The target is a domain of a bacterial PDZ domain-containing protein. Its site is a largely hydrophobic patch of strands, bordered by loops that carry acidic side chains. All structures and effects on binding described here come from computer prediction, not from experiment.

Target sequence: MDMFMGRVETEGEGTGIVIDDQGHILTNYHVISGAEVVSVYAEDGRERSARVIYGDPATDIAILEVEDTEGLVPLVLGDSDAMEVGDPVIAMGNALGLDETSPTVSVGIVSALDRTIETDQAVLEDLIQTDAAINAGNSGGPLLNAAGEVIGINTAIASGAENIGFSISINSVSEEIAQALSGVGVPFIGVTTIANSEELAARYRLATSEGLIVTSVLPTGPAVEAGVEAGDIILAVDGEEVSSIEQLDAAVETTGAGGTLTFTIQRGRSTGDLDVQVAER

Starting minibinder, 63 residues: MTEEEREKRLEEIFQILLQAGEKMAENPNPKYRRQFAKYILFFMEEEGFSEERIEEYKEIFKR

Folding the sequences together gives this model.
């Protein structure tokens, strides 16, 4: 049985796209962002435990990895820059609550290109607007051109207007996907950080202007298992003060998969240590 | 939506599916062609397309 897609099972609904023969699955960040456990179910009915290897709330994309690739067939990525208003499109997904293995399809046209939508969490750019039905069930799933190639990633963040759906153009995230996949096998801990500053500390009334502010934590992975939370400030790694992302990356790389880093963190007005086990991406 | 509006919408959708199916039939990967056709045929059955339209779509993938 050959399968392009899998239902991404979290506490919500969503779809993932098989993108290579190495078990990598593309989906929306919002599909996985609150989940303690991420599983992928394809039409074979088998549960595939997934780990989140990449996630970016700003672009609303995430990449999962499953070990069992049997029967999974990668979808071919197309050229979203070749699309024109009026071109036919096909949206696909696996809707929760209908038939656990049944795909869903909706059909429409490109209604508009290069749309920008402001949500509660992000400003999403380079969106394709379509009158194909886009909903929570096909979020993270493919928008296909007439050749069956992926030209977008469906996203259900749009307002509830009838006949207006949005997909993230595939070209707008293709370099991001390639960069994330080039890091597979590299030591990682699953955080995104920015350098702190006096400006940020004043703006957000932080207890310190030092260290690295954790902006997001992957929902599965070493950092979340160690108890790291978004909003934490990493002051030191293994007792050495950190002030740049490069210093953190170097510490992760030097320690290597299977090693442990001790973070000294500021959480609100408290400081404390967390032990984070370095994994492999 | 009236029945007439729904029948017109289904015909519009069929023309899109036909275009995509004809292009997909040229894809050299038989697993890709088979899985794509399976998804579309299931959709057409669920939406109530006529047996004539469903058979017409199937014919695209026969060699």
């Amino acid at each position: 049985m050959d399968m392009f897609m899998g239902r991404v099972e979290t506490e919500g609904e969503g779809t993932g796209i098989v993108i290579d023969d190495q078990g990598h699955i593309l989906t929306n960040y919002h599909v996985i962002s609150g989940a303690e456990v991420v599983s992928v179910y394809a039409e074979d009915g088998r549960e595939r435990s997934a780990r989140v290897i990449y996630g970016d709330p700003a672009t609303d994309i995430a990449i999962l990895e499953v070990e069992d690739t049997e029967g999974l067939v990668p979808l071919v990525l197309g050229d979203s820059d070749a699309m024109e208003v009026g071109d036919p499109v096909i949206a696909m997904g696996n809707a929760l609550g209908l038939d656990e293995t049944s795909p869903t399809v909706s059909v429409g046209i490109v209604s508009a290109l290069d749309r920008t939508i402001e949500t509660d969490q992000a400003v999403l750019e380079d969106l394709i607007q379509t009158d194909a039905a886009i909903n929570a069930g096909n979020s993270g799933g493919p928008l296909l051109n007439a050749a069956g190639e992926v030209i977008g990633i469906n996203t259900a963040i749009a307002s509830g207007a009838e006949n207006i759906g949005f997909s993230i153009s595939i070209n707008s995230v293709s370099e991001e996907i390639a960069q994330a996949l080039s890091g597979v096998g590299v030591p990682f801990i699953g955080v995104t950080t920015i350098a702190n500053s006096e400006e940020l500390a004043a703006r957000y009334r932080l207890a310190t202007s030092e260290g690295l502010i954790v902006t997001s934590v992957l929902p599965t992975g070493p950092a979340v298992e160690a108890g790291v939370e978004a909003g934490d400030i990493i002051l030191a790694v293994d007792g050495e003060e950190v002030s740049s992302i490069e210093q953190l990356d170097a510490a992760v790389e030097t320690t290597g998969a299977g090693g442990t880093l001790t973070f000294t963190i500021q959480r609100g007005r408290s400081t404390g240590d967390l032990d984070v086990q370095v994994a492999e991406r | 939506m009236t029945e007439e509006e729904r029948e017109k919408r289904l015909e519009e959708i069929f023309q899109i599916l036909l275009q995509a199916g004809e292009k997909m039939a040229e894809n050299p990967n038989p697993k890709y062609r088979r899985q794509f056709a399976k998804y579309i045929l299931f959709f057409m059955e669920e939406e109530g397309f006529s047996e004539e339209r469903i058979e017409e779509y199937k014919e695209i993938f026969k060699r």

Helix 1 of the binder lies along the target's Pro88, Val107 and Ala146. Helix 2 covers the target's Phe4, Met5, Met92 and Val105 and reaches its Asp2 and Glu43. Each mutant is built from and compared with the reference, the best design so far.

## Mutant 1

Q: What do E26K in helix 1 and Q35L, F36Y and K38R in helix 2 do together?

A: Predicted binding is stronger, and this becomes the reference. Binder Leu35 gives up glutamine's hydrogen bonds to target Asp2 and Glu43 but adds contact with Met3 and Val73, plausibly suiting that nonpolar patch. Binder Arg38 keeps the salt bridge to target Glu43 and adds a hydrogen bond to the Asp2 backbone. Binder Tyr36 loses target Leu144, and position 26 still has no steady contact. No single swap can be credited.

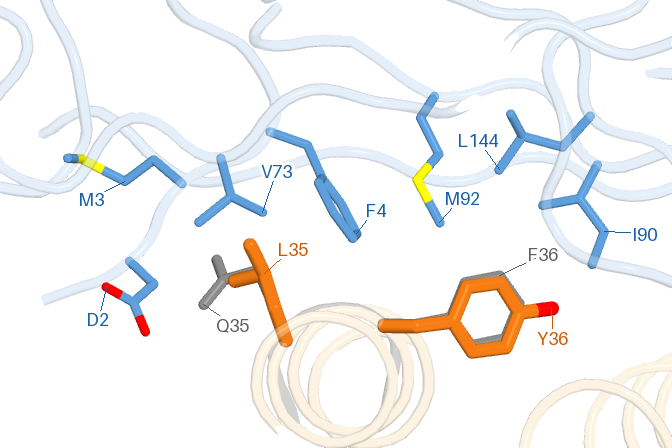
Q35L and F36Y, with old side chains gray, new ones orange, and target residues including Phe4, Val73 and Met92 blue. Throughout, dashed lines are the polar contacts of just the one model drawn; some don't hold up in repeat predictions, and the text doesn't count them.

## Mutant 2

Q: How does Y32R in helix 2 fare?

A: It comes out ahead in the prediction and is carried forward. The tyrosine touched target Phe4, Leu75 and Val76 and hydrogen-bonded to the backbone of Val76 and Gly148. Arginine keeps Phe4 and bonds to the Pro74 backbone instead. A flexible donor may suit this loop, though the contacts alone do not explain the gain.

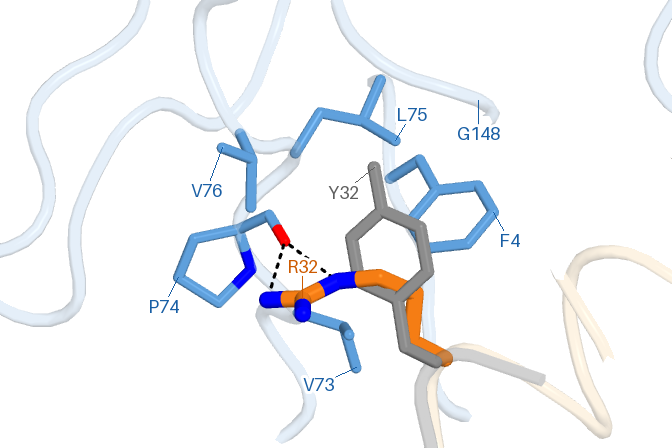
Y32R beside target Phe4, Pro74, Val76 and Gly148.

## Mutant 3

Q: What follows from A20Q in helix 1 with Y39A in helix 2?

A: Predicted binding is far weaker, with no reliable placement of the binder. In the reference, binder Tyr39 lies against target Phe4, Met5, Met92 and Pro103 and hydrogen-bonds to Glu43, which alanine is too short to reproduce. Glutamine may also crowd target Ala146, where binder Ala20 sat.

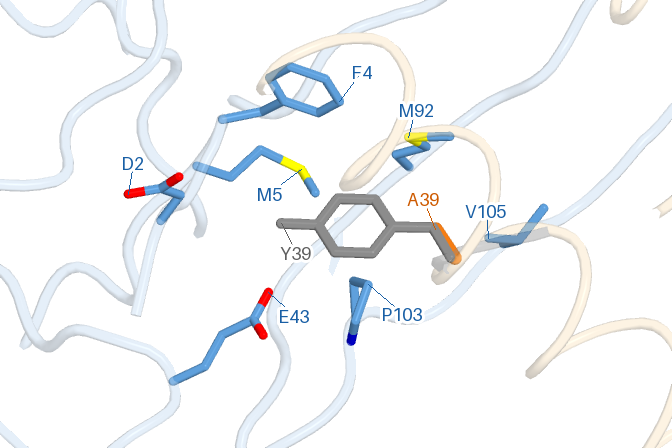
Y39A laid onto the reference pose, near target Phe4, Met5, Glu43 and Met92.

## Mutant 4

Q: What about Y39W alone?

A: This mutant is inferior by the score. Tryptophan keeps most of tyrosine's partners and the hydrogen bond to target Glu43, but binder Arg32 and Tyr36 lose target Phe4. The larger ring may disturb how its neighbors sit.

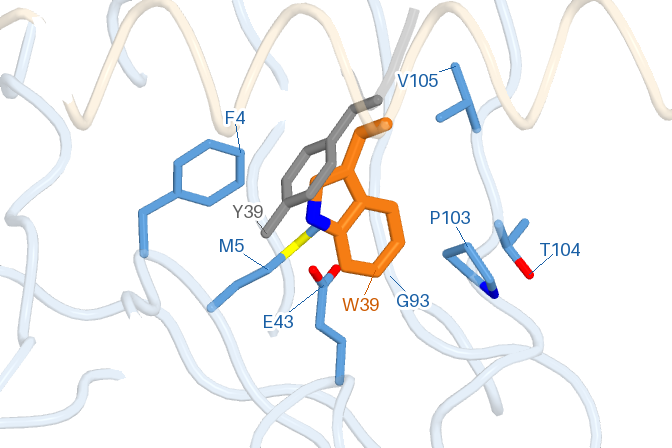
Y39W among target Phe4, Met5, Glu43 and Pro103.

## Mutant 5

Q: How does helix 2 respond to K31R, Y39N, I40V and F42V?

A: The mutant is predicted to bind far more weakly, and its pose is uncertain. Small, polar asparagine probably cannot cover target Met5 and Met92 as tyrosine did. The other swaps alter side chains near target Val73, Val105 and Ser102 and may share the blame.

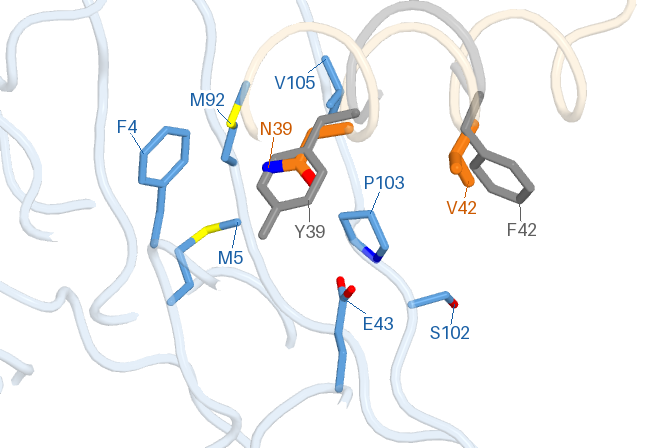
Y39N and F42V with target Met5, Met92, Ser102 and Pro103.

## Mutant 6

Q: What happens with A20S and K23E in helix 1, plus L35F and F42K in helix 2?

A: The design falls far behind in the prediction. Binder Phe35 leaves target Asp2, Met3 and Val73 for Met5 and Met92, perhaps intruding on binder Tyr39, which loses target Phe4. Binder Ser20 and Glu23 still touch target Ala146, but the Ala147 contact goes, and binder Lys42 only grazes target Ser102 and Pro103. These effects cannot be separated.

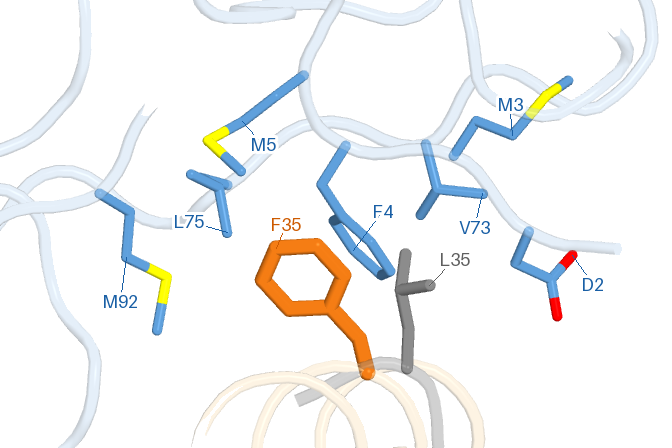
L35F amid target Met3, Phe4, Met5, Val73 and Met92.

## Mutant 7

Q: Where do R32W and Y39I, both in helix 2, leave the design?

A: It is far inferior by the score, without a trustworthy pose. Tryptophan may not reproduce arginine's hydrogen bond to the target's Pro74 backbone. Isoleucine is hydrophobic, but lacks tyrosine's flat ring and any side-chain donor for target Glu43.

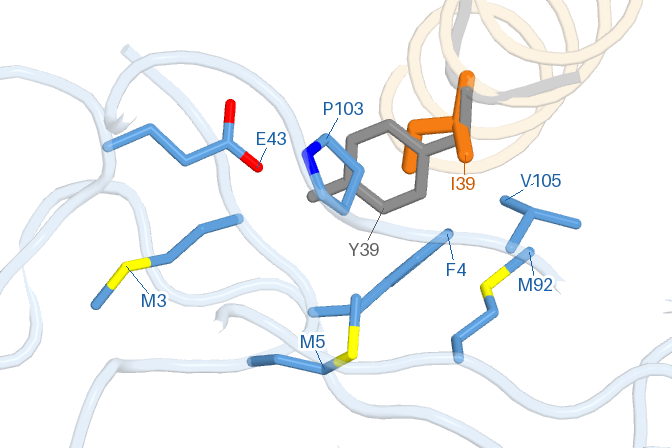
Y39I laid onto the reference pose, beside target Phe4, Glu43 and Met92.

## Mutant 8

Q: What is the effect of Y39H with F43I in helix 2?

A: Much weaker binding is predicted, and the model settles on no dependable arrangement. Histidine offers target Met5 and Met92 a smaller, more polar ring. Binder Phe43 rested on target Val105 and Val107, which the shorter, branched isoleucine may cover poorly.

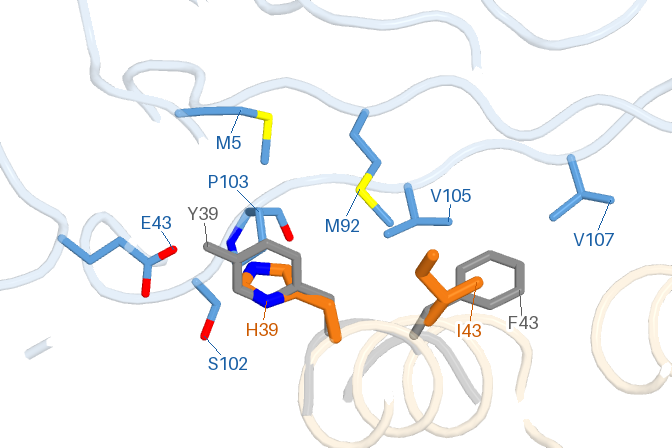
Y39H and F43I laid onto the reference pose, with target Met5, Met92, Val105 and Val107.

## Mutant 9

Q: How does K23R in helix 1 compare?

A: It is about level by the score, so the reference keeps Lys23. Both side chains lie against target Ala146 and Ala147, suggesting that either long, basic residue serves.

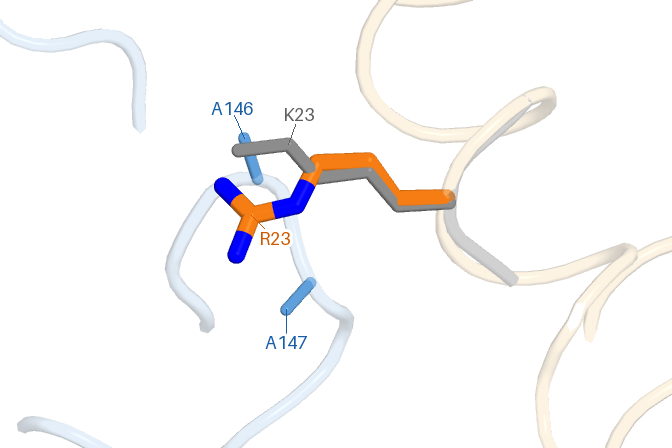
K23R next to target Ala146 and Ala147.

## Mutant 10

Q: What do L35Y and Y39M do in helix 2?

A: The pair comes out behind in the prediction. Like phenylalanine before it, binder Tyr35 leaves target Met3 and Val73 for Met5 and Met92. Binder Met39 loses target Phe4, Met5 and Glu43 while picking up Val105. The new ring may partly fill the space vacated at position 39, softening the loss.

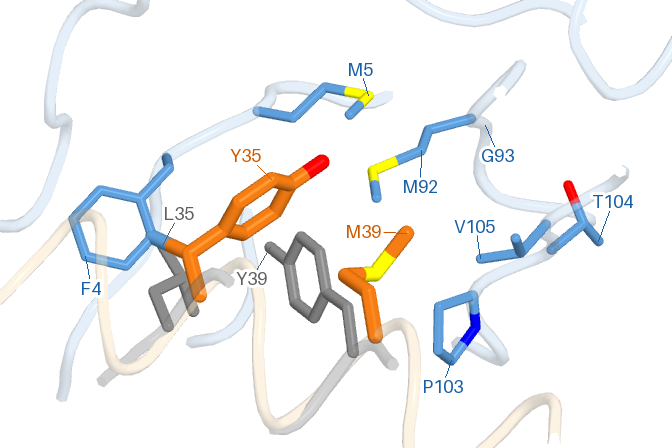
Y39M and L35Y against target Phe4, Met5, Met92 and Val105.

## Mutant 11

Q: What comes of K23V in helix 1 with R38N, Y39L and F43L in helix 2?

A: Predicted binding is much weaker, and the new contacts cannot be read with confidence. Neutral asparagine cannot keep the salt bridge to target Glu43, and leucines replace the rings over target Met92 and Val105. Hydrophobicity alone may not suffice there, though shortening binder Lys23 could also matter.

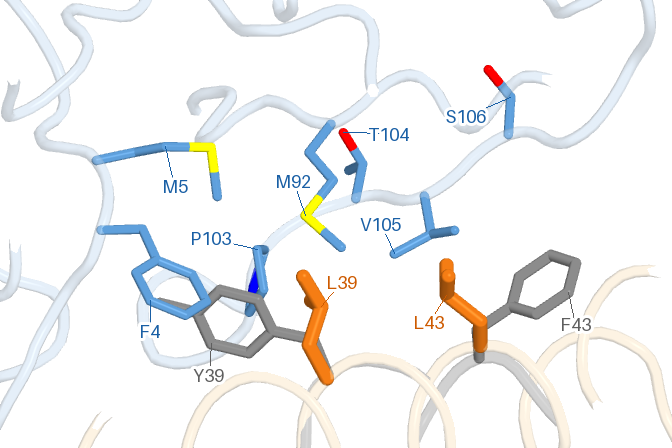
Y39L and F43L laid onto the reference pose, near target Met5, Met92 and Val105.

## Mutant 12

Q: How do Q19E in helix 1 and F42K in helix 2 fare?

A: The mutant is predicted to bind more tightly and becomes the reference. Binder position 19 only brushes target Pro88 and Ala146, before and after. Binder Lys42 trades phenylalanine's contact with target Ser102 for a light touch on Glu43. A positive charge may suit this polar rim, but the contacts explain little, and either swap could be responsible.

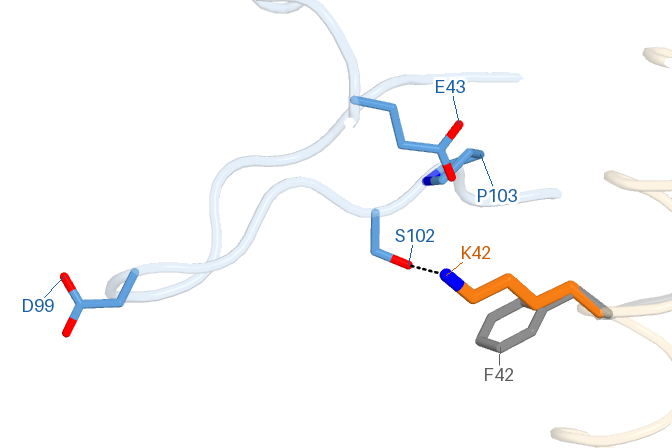
F42K with target Glu43, Asp99, Ser102 and Pro103.

## Mutant 13

Q: What results from M24L in helix 1 and K31Y in helix 2?

A: The mutant lands far behind in the prediction, with no well-defined pose. Binder Met24 only skimmed target Ala147 and Gly148, while binder Lys31 leaned on target Val73. Such modest contacts do not explain so large a drop.

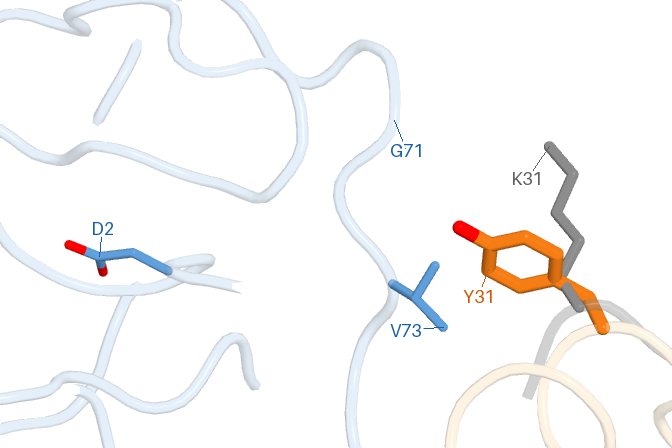
K31Y near target Asp2, Gly71 and Val73.

## Mutant 14

Q: And K31V on its own?

A: It is predicted to bind more weakly. Valine touches target Asp2 instead of Val73, and binder Tyr39 gains a hydrogen bond to the target's Phe4 backbone. The cost may lie in removing a positive charge near an acidic residue, or in valine's poor fit to helices.

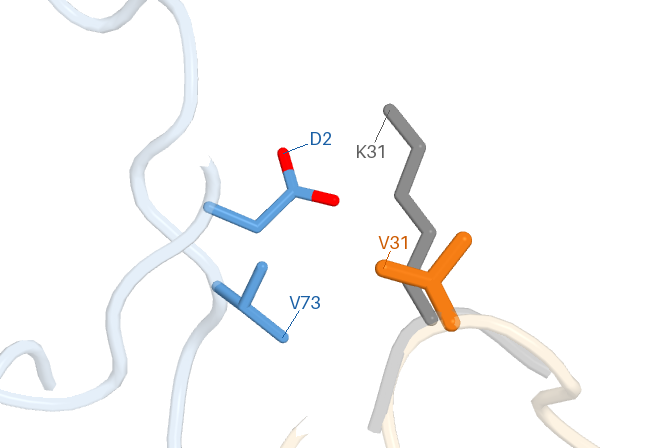
K31V beside target Asp2 and Val73.

## Mutant 15

Q: What do L35Q, K42R, F43Y and E46Q bring to helix 2?

A: By the score, the result is far inferior. Binder Gln35 regains its hydrogen bond to the target's Asp2 backbone but loses Val73. Binder Arg42 forms a salt bridge with target Glu43, binder Tyr43 stays on target Val105 and Val107, and position 46 still makes no lasting contact. Polar groups on hydrophobic patches may cost more than the new bonds repay, though no swap is isolated.

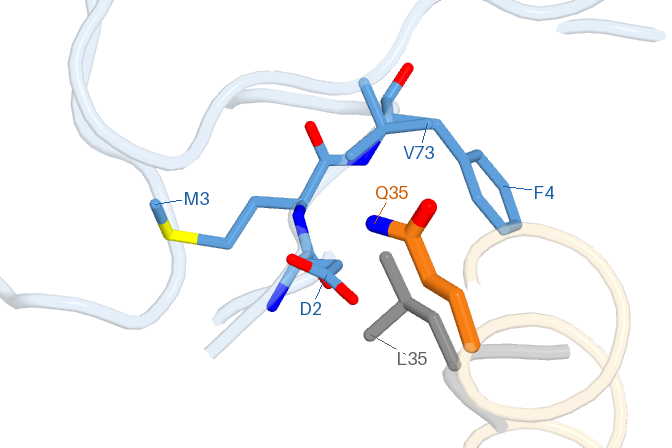
L35Q with target Asp2, Met3, Phe4 and Val73.

## What the target wants

The best design is mutant 12, which carries Q19E, E26K, Y32R, Q35L, F36Y, K38R and F42K. Its modelled interface is confident, and its predicted binding is far stronger than the starting design's.

Final sequence: MTEEEREKRLEEIFQILLEAGEKMAKNPNPKRRRLYARYILKFMEEEGFSEERIEEYKEIFKR

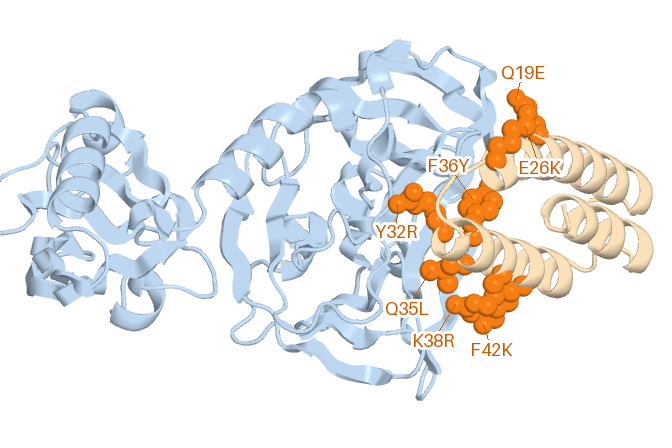
The final complex, with the target pale blue, the binder pale orange, and side chains changed from the start as orange spheres.

The predictions favor a hydrophobic center on helix 2: Leu35 against target Met3, Phe4 and Val73, Tyr36 and Tyr39 around target Met92, and Phe43 over target Val105 and Val107. Helix 1 adds Arg9, Ile13 and Ile16 at target Val107, none of them varied, along with small Ala20 and a long basic side chain at position 23 by target Ala146.

Around that center they favor positive binder residues: Lys31 by target Val73, Arg32 bonding to the target's Pro74 backbone, Arg34 paired with target Asp2, and Arg38 and Lys42 near target Glu43.

They disfavor replacing binder Tyr39, since every mutant that does so falls behind, although only tryptophan is tested alone. Valine at binder position 31 is also disfavored. On the weaker evidence of combined swaps, so are an aromatic ring or glutamine at position 35 and the replacement of Phe43.